Substitutions in a nanobody directed at mobilization protein MobA

The target is mobilization protein MobA from Pasteurellaceae, possibly a single domain of it.

Target sequence: MIVKFFKKHGKGKASSCKACVDYLLNKPDDTAQILQGDPRLSQSIADSLDFNNTYTAGCLSFEESDLPEIQKREIMARFEKAMFAGLEPEQYNIAWVQHTDKGRLELNFVIPNVEMTSGKTPTTLLRQGRPPTC

Starting nanobody, numbered sequentially like the target: QVQLVESGGGLVQAGGSLRLSCAASGLTISDYNLGWFRQAPGKEREFVAAILRSGRAIYADSVKGRFTISRDNSKNTQYLQMNSLKPEDTAVYYCAATRTLRGLGPYNFDYWGQGTQVTVSS

In silico complex, binder last:
């Protein structure tokens, strides 16, 4: 399992979360699947923020072509626990989109860079470069 | 025992205005993400508007610029101001609440009102 964080696309409006979400969902029907959350909600939250660096996106990339659904859910839950350490579930928003278009499993995530209850930038999201414990 | 009660529905001419209210009991609305949905006969229930716990509002494209969601925490009540009403806005309107907002589909909301009818005549 390899954790990757995506670079922002374009400048200003072109670097919006919309462009990221459009990329994640614009795959052949069988090869992009929403596993958890709502990428369009995450996009709406991020693109309404009036500060820089409005979202974080990336993927968990696997050598396997697939994994059992229970194992995927555990992996996503462990990643969220590490990423959002010190936050309650109502304090963050995340969506997960699976890709299989390259013949291997990718679990893609998109996160609005906002603490959901206050509407402020969360300091704990700035530590997102760490992979989950393996 | 959670209860959400809508009021303010009725019959209005196209171009008119209505204000819907949703009074809550058994929960404190300042702790929740709040929403409005609508359902026309023979159609699925669809998202209209949400106000997040942070105070941020989100609208369906079909109502942007015409509808305004708001809340009054002291009255434990949320509101939907509907202006420039069109015949296609005719539906039963439902208020809803959830603690963790994962999506804008109906299944993402935990508590629901009984609905209030809005009818917009040509």
């Amino acid at each position: 399992m390899i954790v990757k964080f995506f670079k922002k696309h374009g400048k200003g409006k072109a670097s919006s979360c919309k462009a990221c979400v459009d990329y994640l969902l614009n795959k052949p029907d069988d090869t992009a699947q929403i596993l958890q959350g709502d990428p369009r909600l995450s996009q709406s939250i991020a693109d309404s923020l009036d500060f820089n660096n409005t979202y974080t996106a990336g993927c968990l990339s696997f050598e396997e072509s697939d994994l059992p659904e229970i194992q995927k859910r555990e992996i996503m839950a462990r990643f969220e626990k590490a990423m959002f350490a010190g936050l309650e579930p109502e304090q963050y928003n995340i969506a997960w989109v699976q890709h299989t278009d390259k013949g291997r499993l990718e679990l893609n995530f998109v996160i609005p860079n906002v603490e959901m209850t206050s509407g402020k930038t969360p300091t704990t999201l700035l530590r997102q470069g760490r992979p989950p414990t393996c | 025992q959670v209860q959400l009660v809508e009021s303010g529905g009725g019959l209005v001419q196209a171009g008119g205005s209505l204000r819907l209210s949703c009074a809550a009991s058994g929960l404190t609305i300042s702790d929740y993400n709040l929403g409005w949905f609508r359902q026309a006969p023979g159609k699925e229930r669809e998202f209209v508007a949400a106000i997040l716990r942070s105070g941020r509002a989100i609208y369906a494209d079909s109502v942007k610029g015409r509808f305004t969601i708001s809340r009054d925490n002291s009255k434990n009540t949320q509101y939907l101001q509907m202006n420039s009403l069109k015949p296609e806005d005719t539906a039963v309107y439902y208020c809803a609440a959830t603690r963790t907002l994962r999506g804008l589909g109906p299944y993402n909301f935990d508590y629901w009102g009984q609905g209030t009818q809005v009818t917009v005549s040509s």

All structures and binding effects described here are computed predictions, and none has been measured.

The G103A variant is likely to bind the target about as well as the starting design, the initial incumbent. In the binder's CDR3, G103 only grazes target D38 and L41, whereas alanine rests against G37 and D38. The methyl group appears to fit without adding much, and glycine is kept.

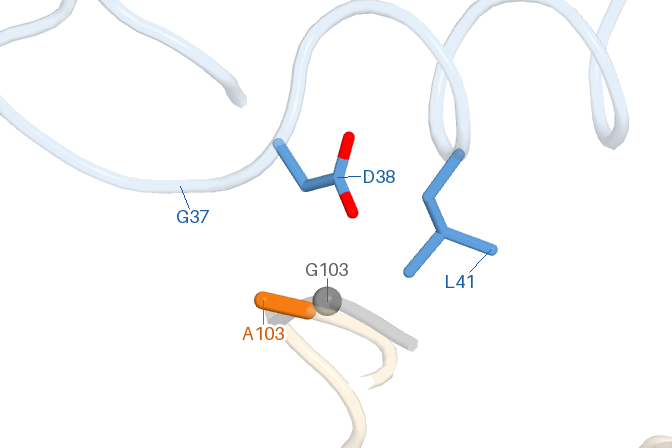
G103A beside target G37, D38 and L41, with the old side chain in gray, the new one in orange and target residues in blue. Each close-up shows one of several predicted models, with close polar atoms joined by dashes; the description keeps to bonds found in a majority of the models.

Carrying L104F, the binder is probably no different in affinity from the incumbent. Either residue at this CDR3 position packs against target L41 and makes a backbone hydrogen bond to D38, and the ring also reaches R40. Elsewhere, binder R56 trades a hydrogen bond to target S48 for one to the G119 backbone. The added contacts bring no evident benefit, so leucine stays.

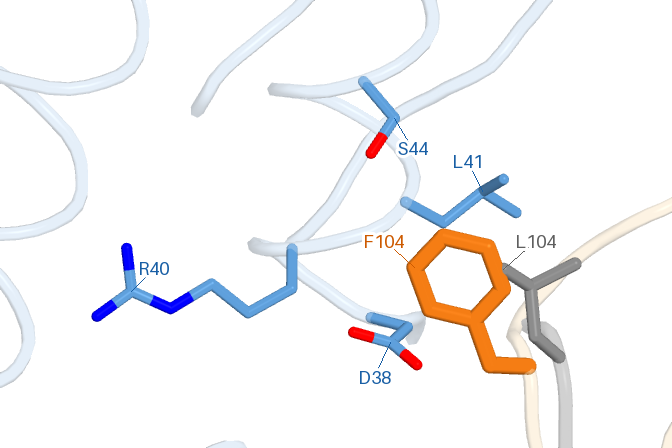
L104F with target D38, R40, L41 and S44.

Predicted binding after R56G deteriorates. The CDR2 arginine lies against target S48 and hydrogen-bonds to that residue, including its backbone, while glycine holds no stable contact. A long polar side chain suits the exposed oxygens at the end of this target helix, and its removal probably explains the decline, although glycine may also loosen the loop. R56 is retained.

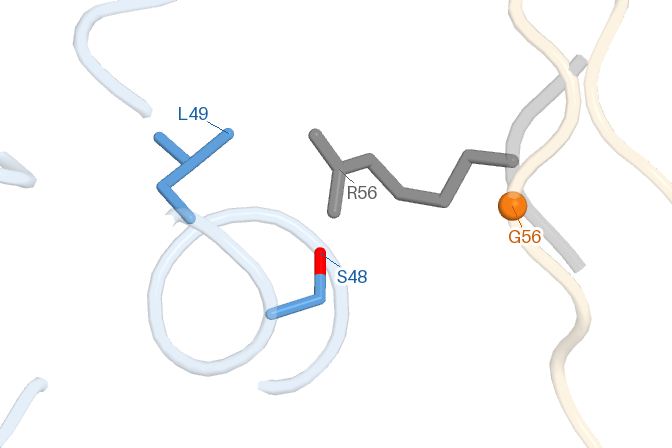
R56G with target S48 and L49.

S54W/I58V/L104A is expected to improve binding. In CDR2, S54 touches only target S118, but tryptophan spreads across V114, M116, S118 and G119. V58 settles against target S44, which I58 scarcely reached. In CDR3, A104 gives up the leucine's contacts with target D38 and L41. The binder also shifts, bringing its framework F47 onto target L41 and S44 and its L52 onto I45, while its R102 loses a backbone hydrogen bond to D38. Covering the target loop with a broad indole ring is a plausible source of the gain, but the substitutions are not tested separately. All three are carried forward in the new incumbent.

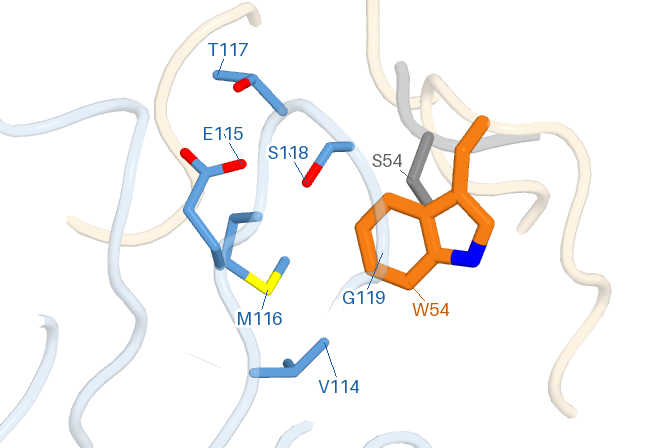
S54W with the target segment from V114 to G119.

On this background, the G103A variant is likely to bind about as avidly as the incumbent. Glycine now lies at the edge of target Q36, and alanine packs against that residue, while binder R102 gains contact with target P89. A methyl group thus seems tolerated in either pose, and again it is not adopted.

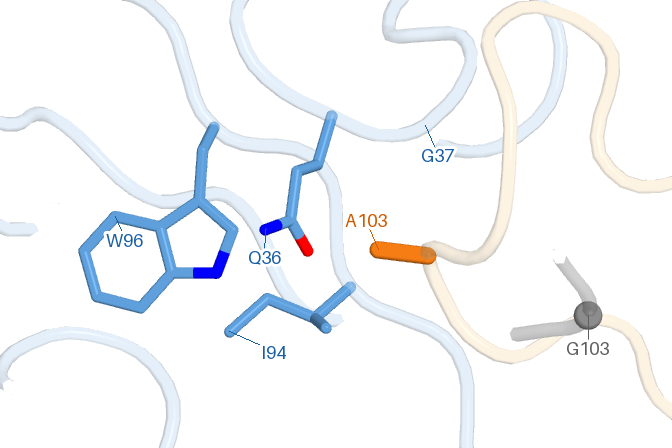
G103A with target Q36, G37, I94 and W96, the old binder overlaid on the new pose.

With R53T, the binder probably matches the incumbent in affinity. R53 in CDR2 forms a salt bridge with target E90 and packs against T117. Threonine does neither, and instead hydrogen-bonds to the backbone of target M116. The new bond may compensate, or the salt bridge may be worth little, as is common for charge pairs exposed to water. The incumbent stands.

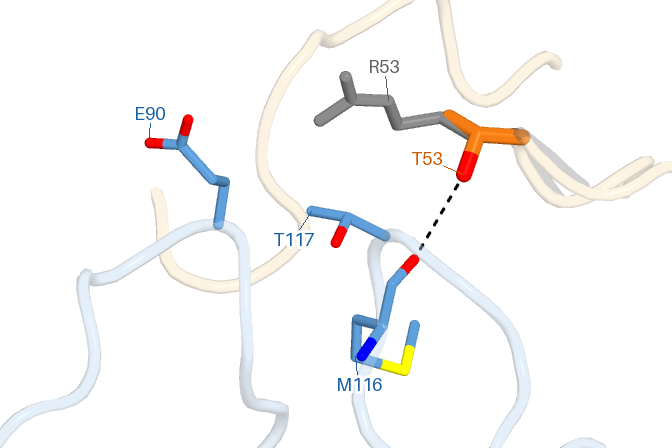
R53T with target E90, M116 and T117.

Modelled binding after R53K remains comparable. Lysine preserves the salt bridge to target E90 but loses the packing against T117. Together with the threonine result, this suggests that neither arginine contact is indispensable. R53 nonetheless stays in place.

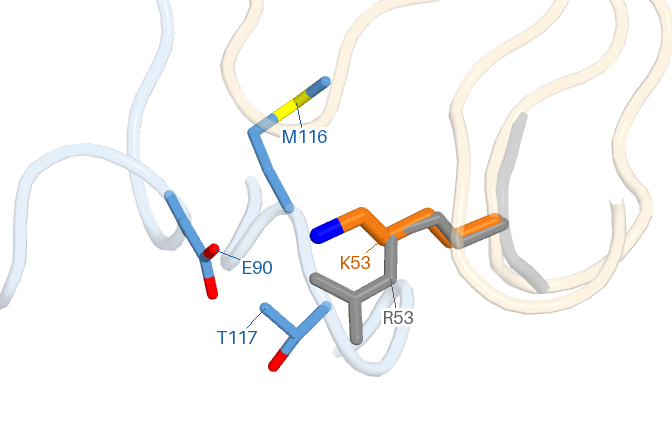
R53K with target E90, M116 and T117.

T100V is expected to leave binding unchanged. Threonine and valine are similar in shape, and at this CDR3 position both lie against target P89 and E90. The contact appears to depend on shape more than on the hydroxyl group. The substitution is not carried forward.

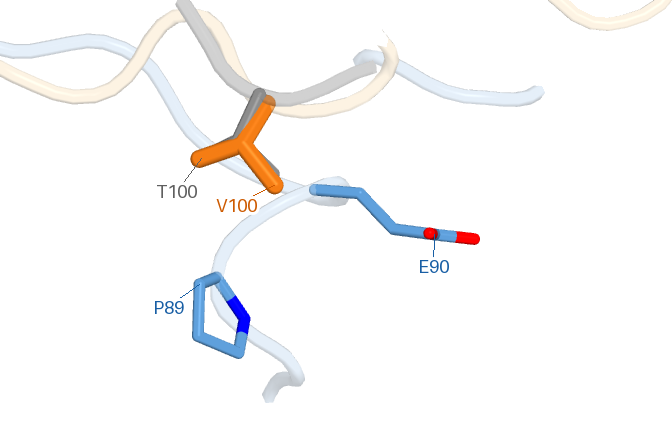
T100V with target P89 and E90.

The L52Y variant is likely to bind far less avidly than the incumbent. Tyrosine still packs against target I45, as the CDR2 leucine does, but binder F47 leaves target L41 and S44, and binder Y59 loses its backbone hydrogen bond to S44. CDR3 regains earlier contacts with target L41 and D38, evidently without making up the difference. The longer, rigid ring probably disturbs the seating of the binder on the target helix, and leucine is kept.

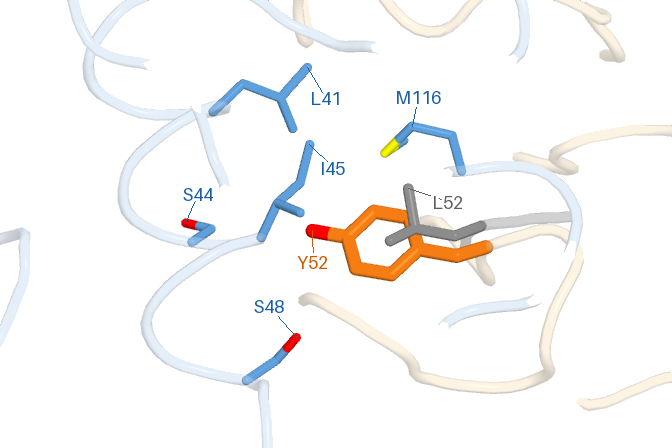
L52Y with target L41, S44, I45, S48 and M116.

Carrying F109M, the binder is probably neither stronger nor weaker than the incumbent. F109 in CDR3 only brushes target L41, and methionine has no lasting contact. Nearby, binder R102 exchanges a hydrogen bond to target Q36 for a backbone bond with Y92 and packing against P89. Position 109 seems peripheral in this design, and phenylalanine remains.

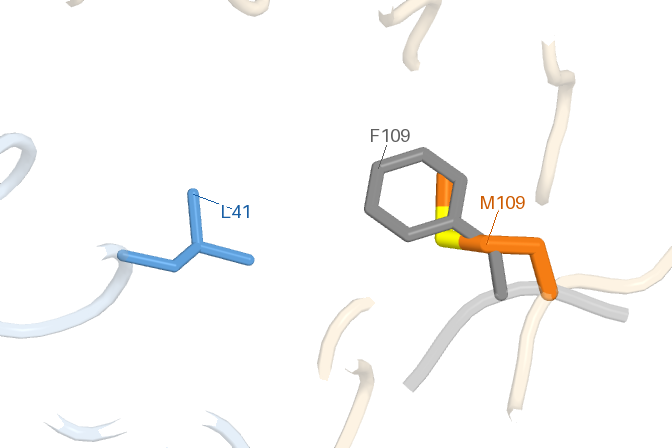
F109M with target L41.

Computed binding after Y59V is essentially unchanged. This CDR2 residue hydrogen-bonds to target S44 through its backbone, which valine does equally well, so the ring appears dispensable. The accompanying loss of the bond between binder R102 and target Q36 carries no apparent cost. The incumbent is retained.

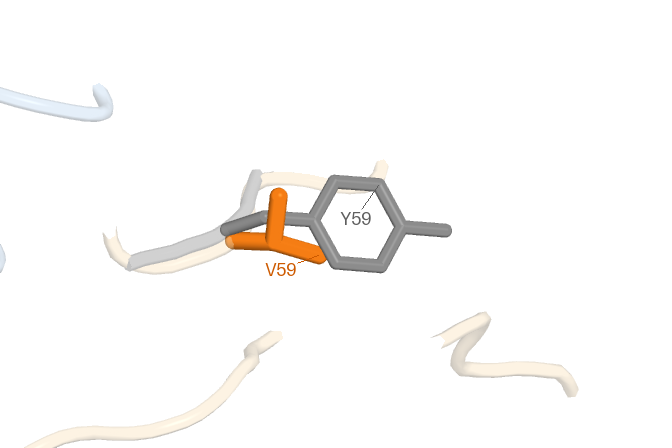
Y59V, with no target residue near enough to be drawn.

N108D is expected to strengthen binding. N108 in CDR3 packs against target G37, whereas aspartate has no persistent target contact. Binder R102 gains packing against target P89 and a backbone hydrogen bond with Y92, and binder Y59 loses its bond to S44. The same R102 contacts appear with F109M to no advantage, so they do not by themselves explain the result. The added negative charge may instead influence the conformation of the arginine-containing loop. This design becomes the incumbent.

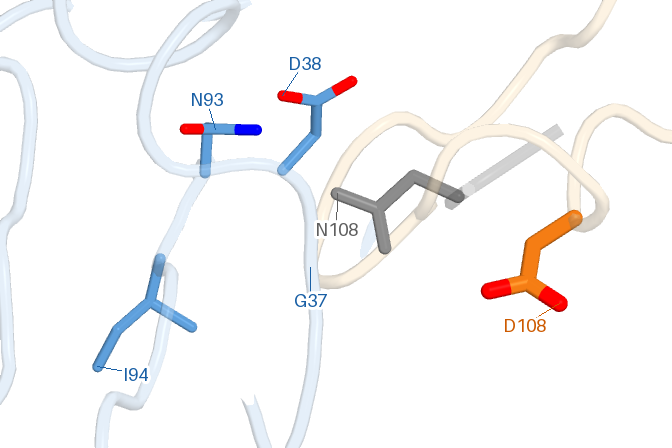
N108D with target G37, D38, N93 and I94.

The L52W/Y59F/G103Y variant is likely to bind much more weakly than the incumbent. W52 contacts target L41 as well as I45, and F59 loses the tyrosine's marginal contact with S44. Y103 gives up the glycine's backbone hydrogen bond with target G37, packing instead against Q36, E80 and I94 and hydrogen-bonding to E80. Meanwhile, binder F47 comes away from target L41 and S44, and binder R102 loses its bond with Y92. The resemblance to L52Y casts suspicion on the large ring at position 52, although the other substitutions may contribute. None is kept.

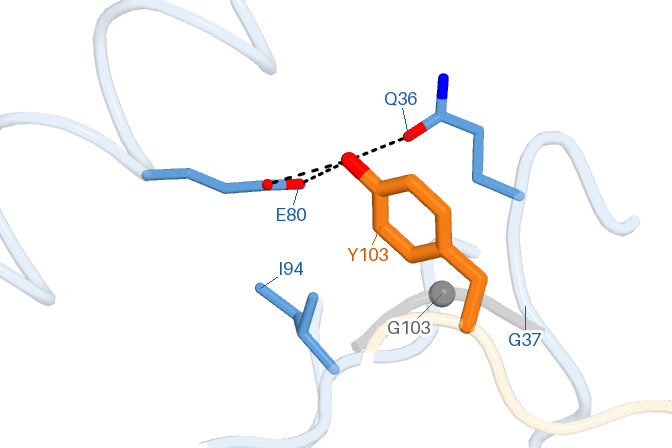
G103Y with target Q36, G37, E80 and I94.

Carrying L52T/R53P/R56Y, the binder is probably weaker than the incumbent. T52 no longer holds target I45, and P53 loses the salt bridge to E90, only skimming M116 and T117. Y56 packs against target S44 and S48 and hydrogen-bonds to S44, but forfeits the arginine's bond to the S48 backbone and its salt bridge with D50. The pose shifts, taking binder F47 off target L41 and S44 and binder V58 off S44. Reduced packing along the helix is a plausible cause, though no single substitution can be held responsible. The incumbent is unchanged.

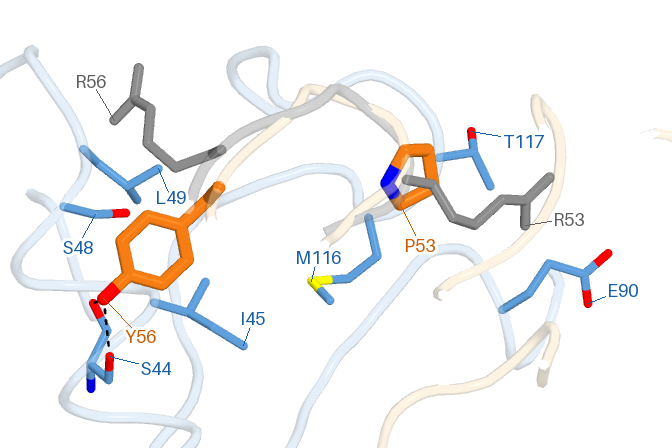
R56Y and R53P with target S44, I45, S48, L49, E90, M116 and T117.

Predicted binding after L101W stays comparable. The CDR3 leucine packs against target M116 and makes a backbone hydrogen bond to N93. Tryptophan lacks that bond but packs more widely, against L41, Y92, N93 and M116. Its neighbors pay for this, as binder T100 loses target E90 and binder R102 loses P89 and Y92. Gains and losses may cancel, and leucine is retained.

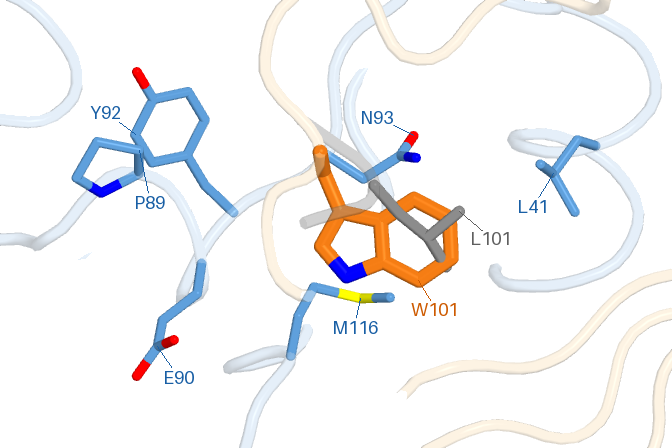
L101W with target L41, P89, E90, Y92, N93 and M116.

T98I is expected to improve binding. Neither threonine nor isoleucine at this position near the base of CDR3 makes a stable target contact. Further along the loop, binder L101 gains packing against target L41, and the backbone hydrogen bond to target N93 passes from L101 to R102. The effect is presumably indirect, perhaps through the larger hydrophobic side chain bracing the loop. The substitution is adopted.

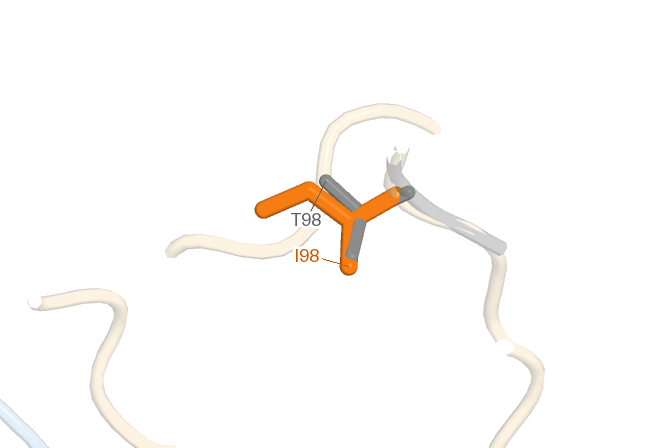
T98I, with no target residue near enough to be drawn.

The best design overall is S54W/I58V/T98I/L104A/N108D. It is predicted to bind far better than the starting nanobody, and its interface is modelled with confidence.

Final sequence: QVQLVESGGGLVQAGGSLRLSCAASGLTISDYNLGWFRQAPGKEREFVAAILRWGRAVYADSVKGRFTISRDNSKNTQYLQMNSLKPEDTAVYYCAAIRTLRGAGPYDFDYWGQGTQVTVSS

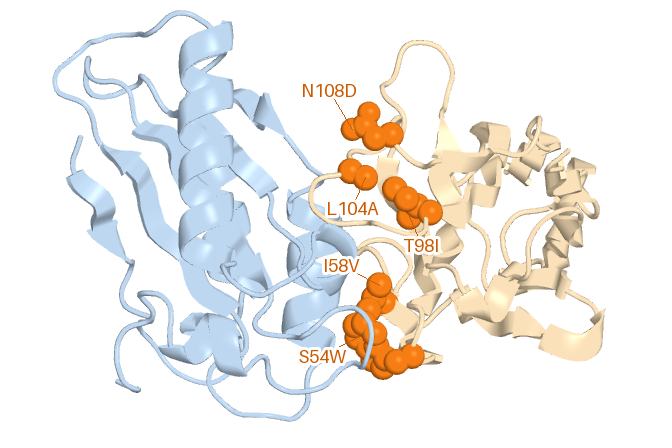
The final complex, with the target in pale blue, the binder in pale orange and side chains that differ from the start as orange spheres.

For this target, the predictions favor hydrophobic coverage of the helix bearing L41, S44 and I45, supplied by binder F47, L52, V58 and L101. A medium-sized aliphatic side chain suits position 52. They also favor a long, basic side chain at binder position 56, facing target S48 and D50, and a large aromatic one at 54 over the V114–G119 loop, although the evidence for W54 comes only from a combined design.

In the favored CDR3, a compact branched residue at 100 meets target P89 and E90, G103 bonds to the G37 backbone, and R102 pairs with E80 while its backbone bonds to Y92, N93 and I94. Binder D61 adds a salt bridge to target K18. R102 and D61, like F47, are never varied, so their importance is inferred from contacts alone. Isoleucine at binder position 98 and aspartate at 108 are favored despite lacking stable target contacts, while positions 53, 59 and 109 tolerate the single substitutions tried.

The predictions argue against aromatic bulk at binder position 52, against removing the R56 side chain, and against changes that lift F47 off the target helix. Extra contacts from larger rings at binder positions 101 and 104 bring no predicted gain.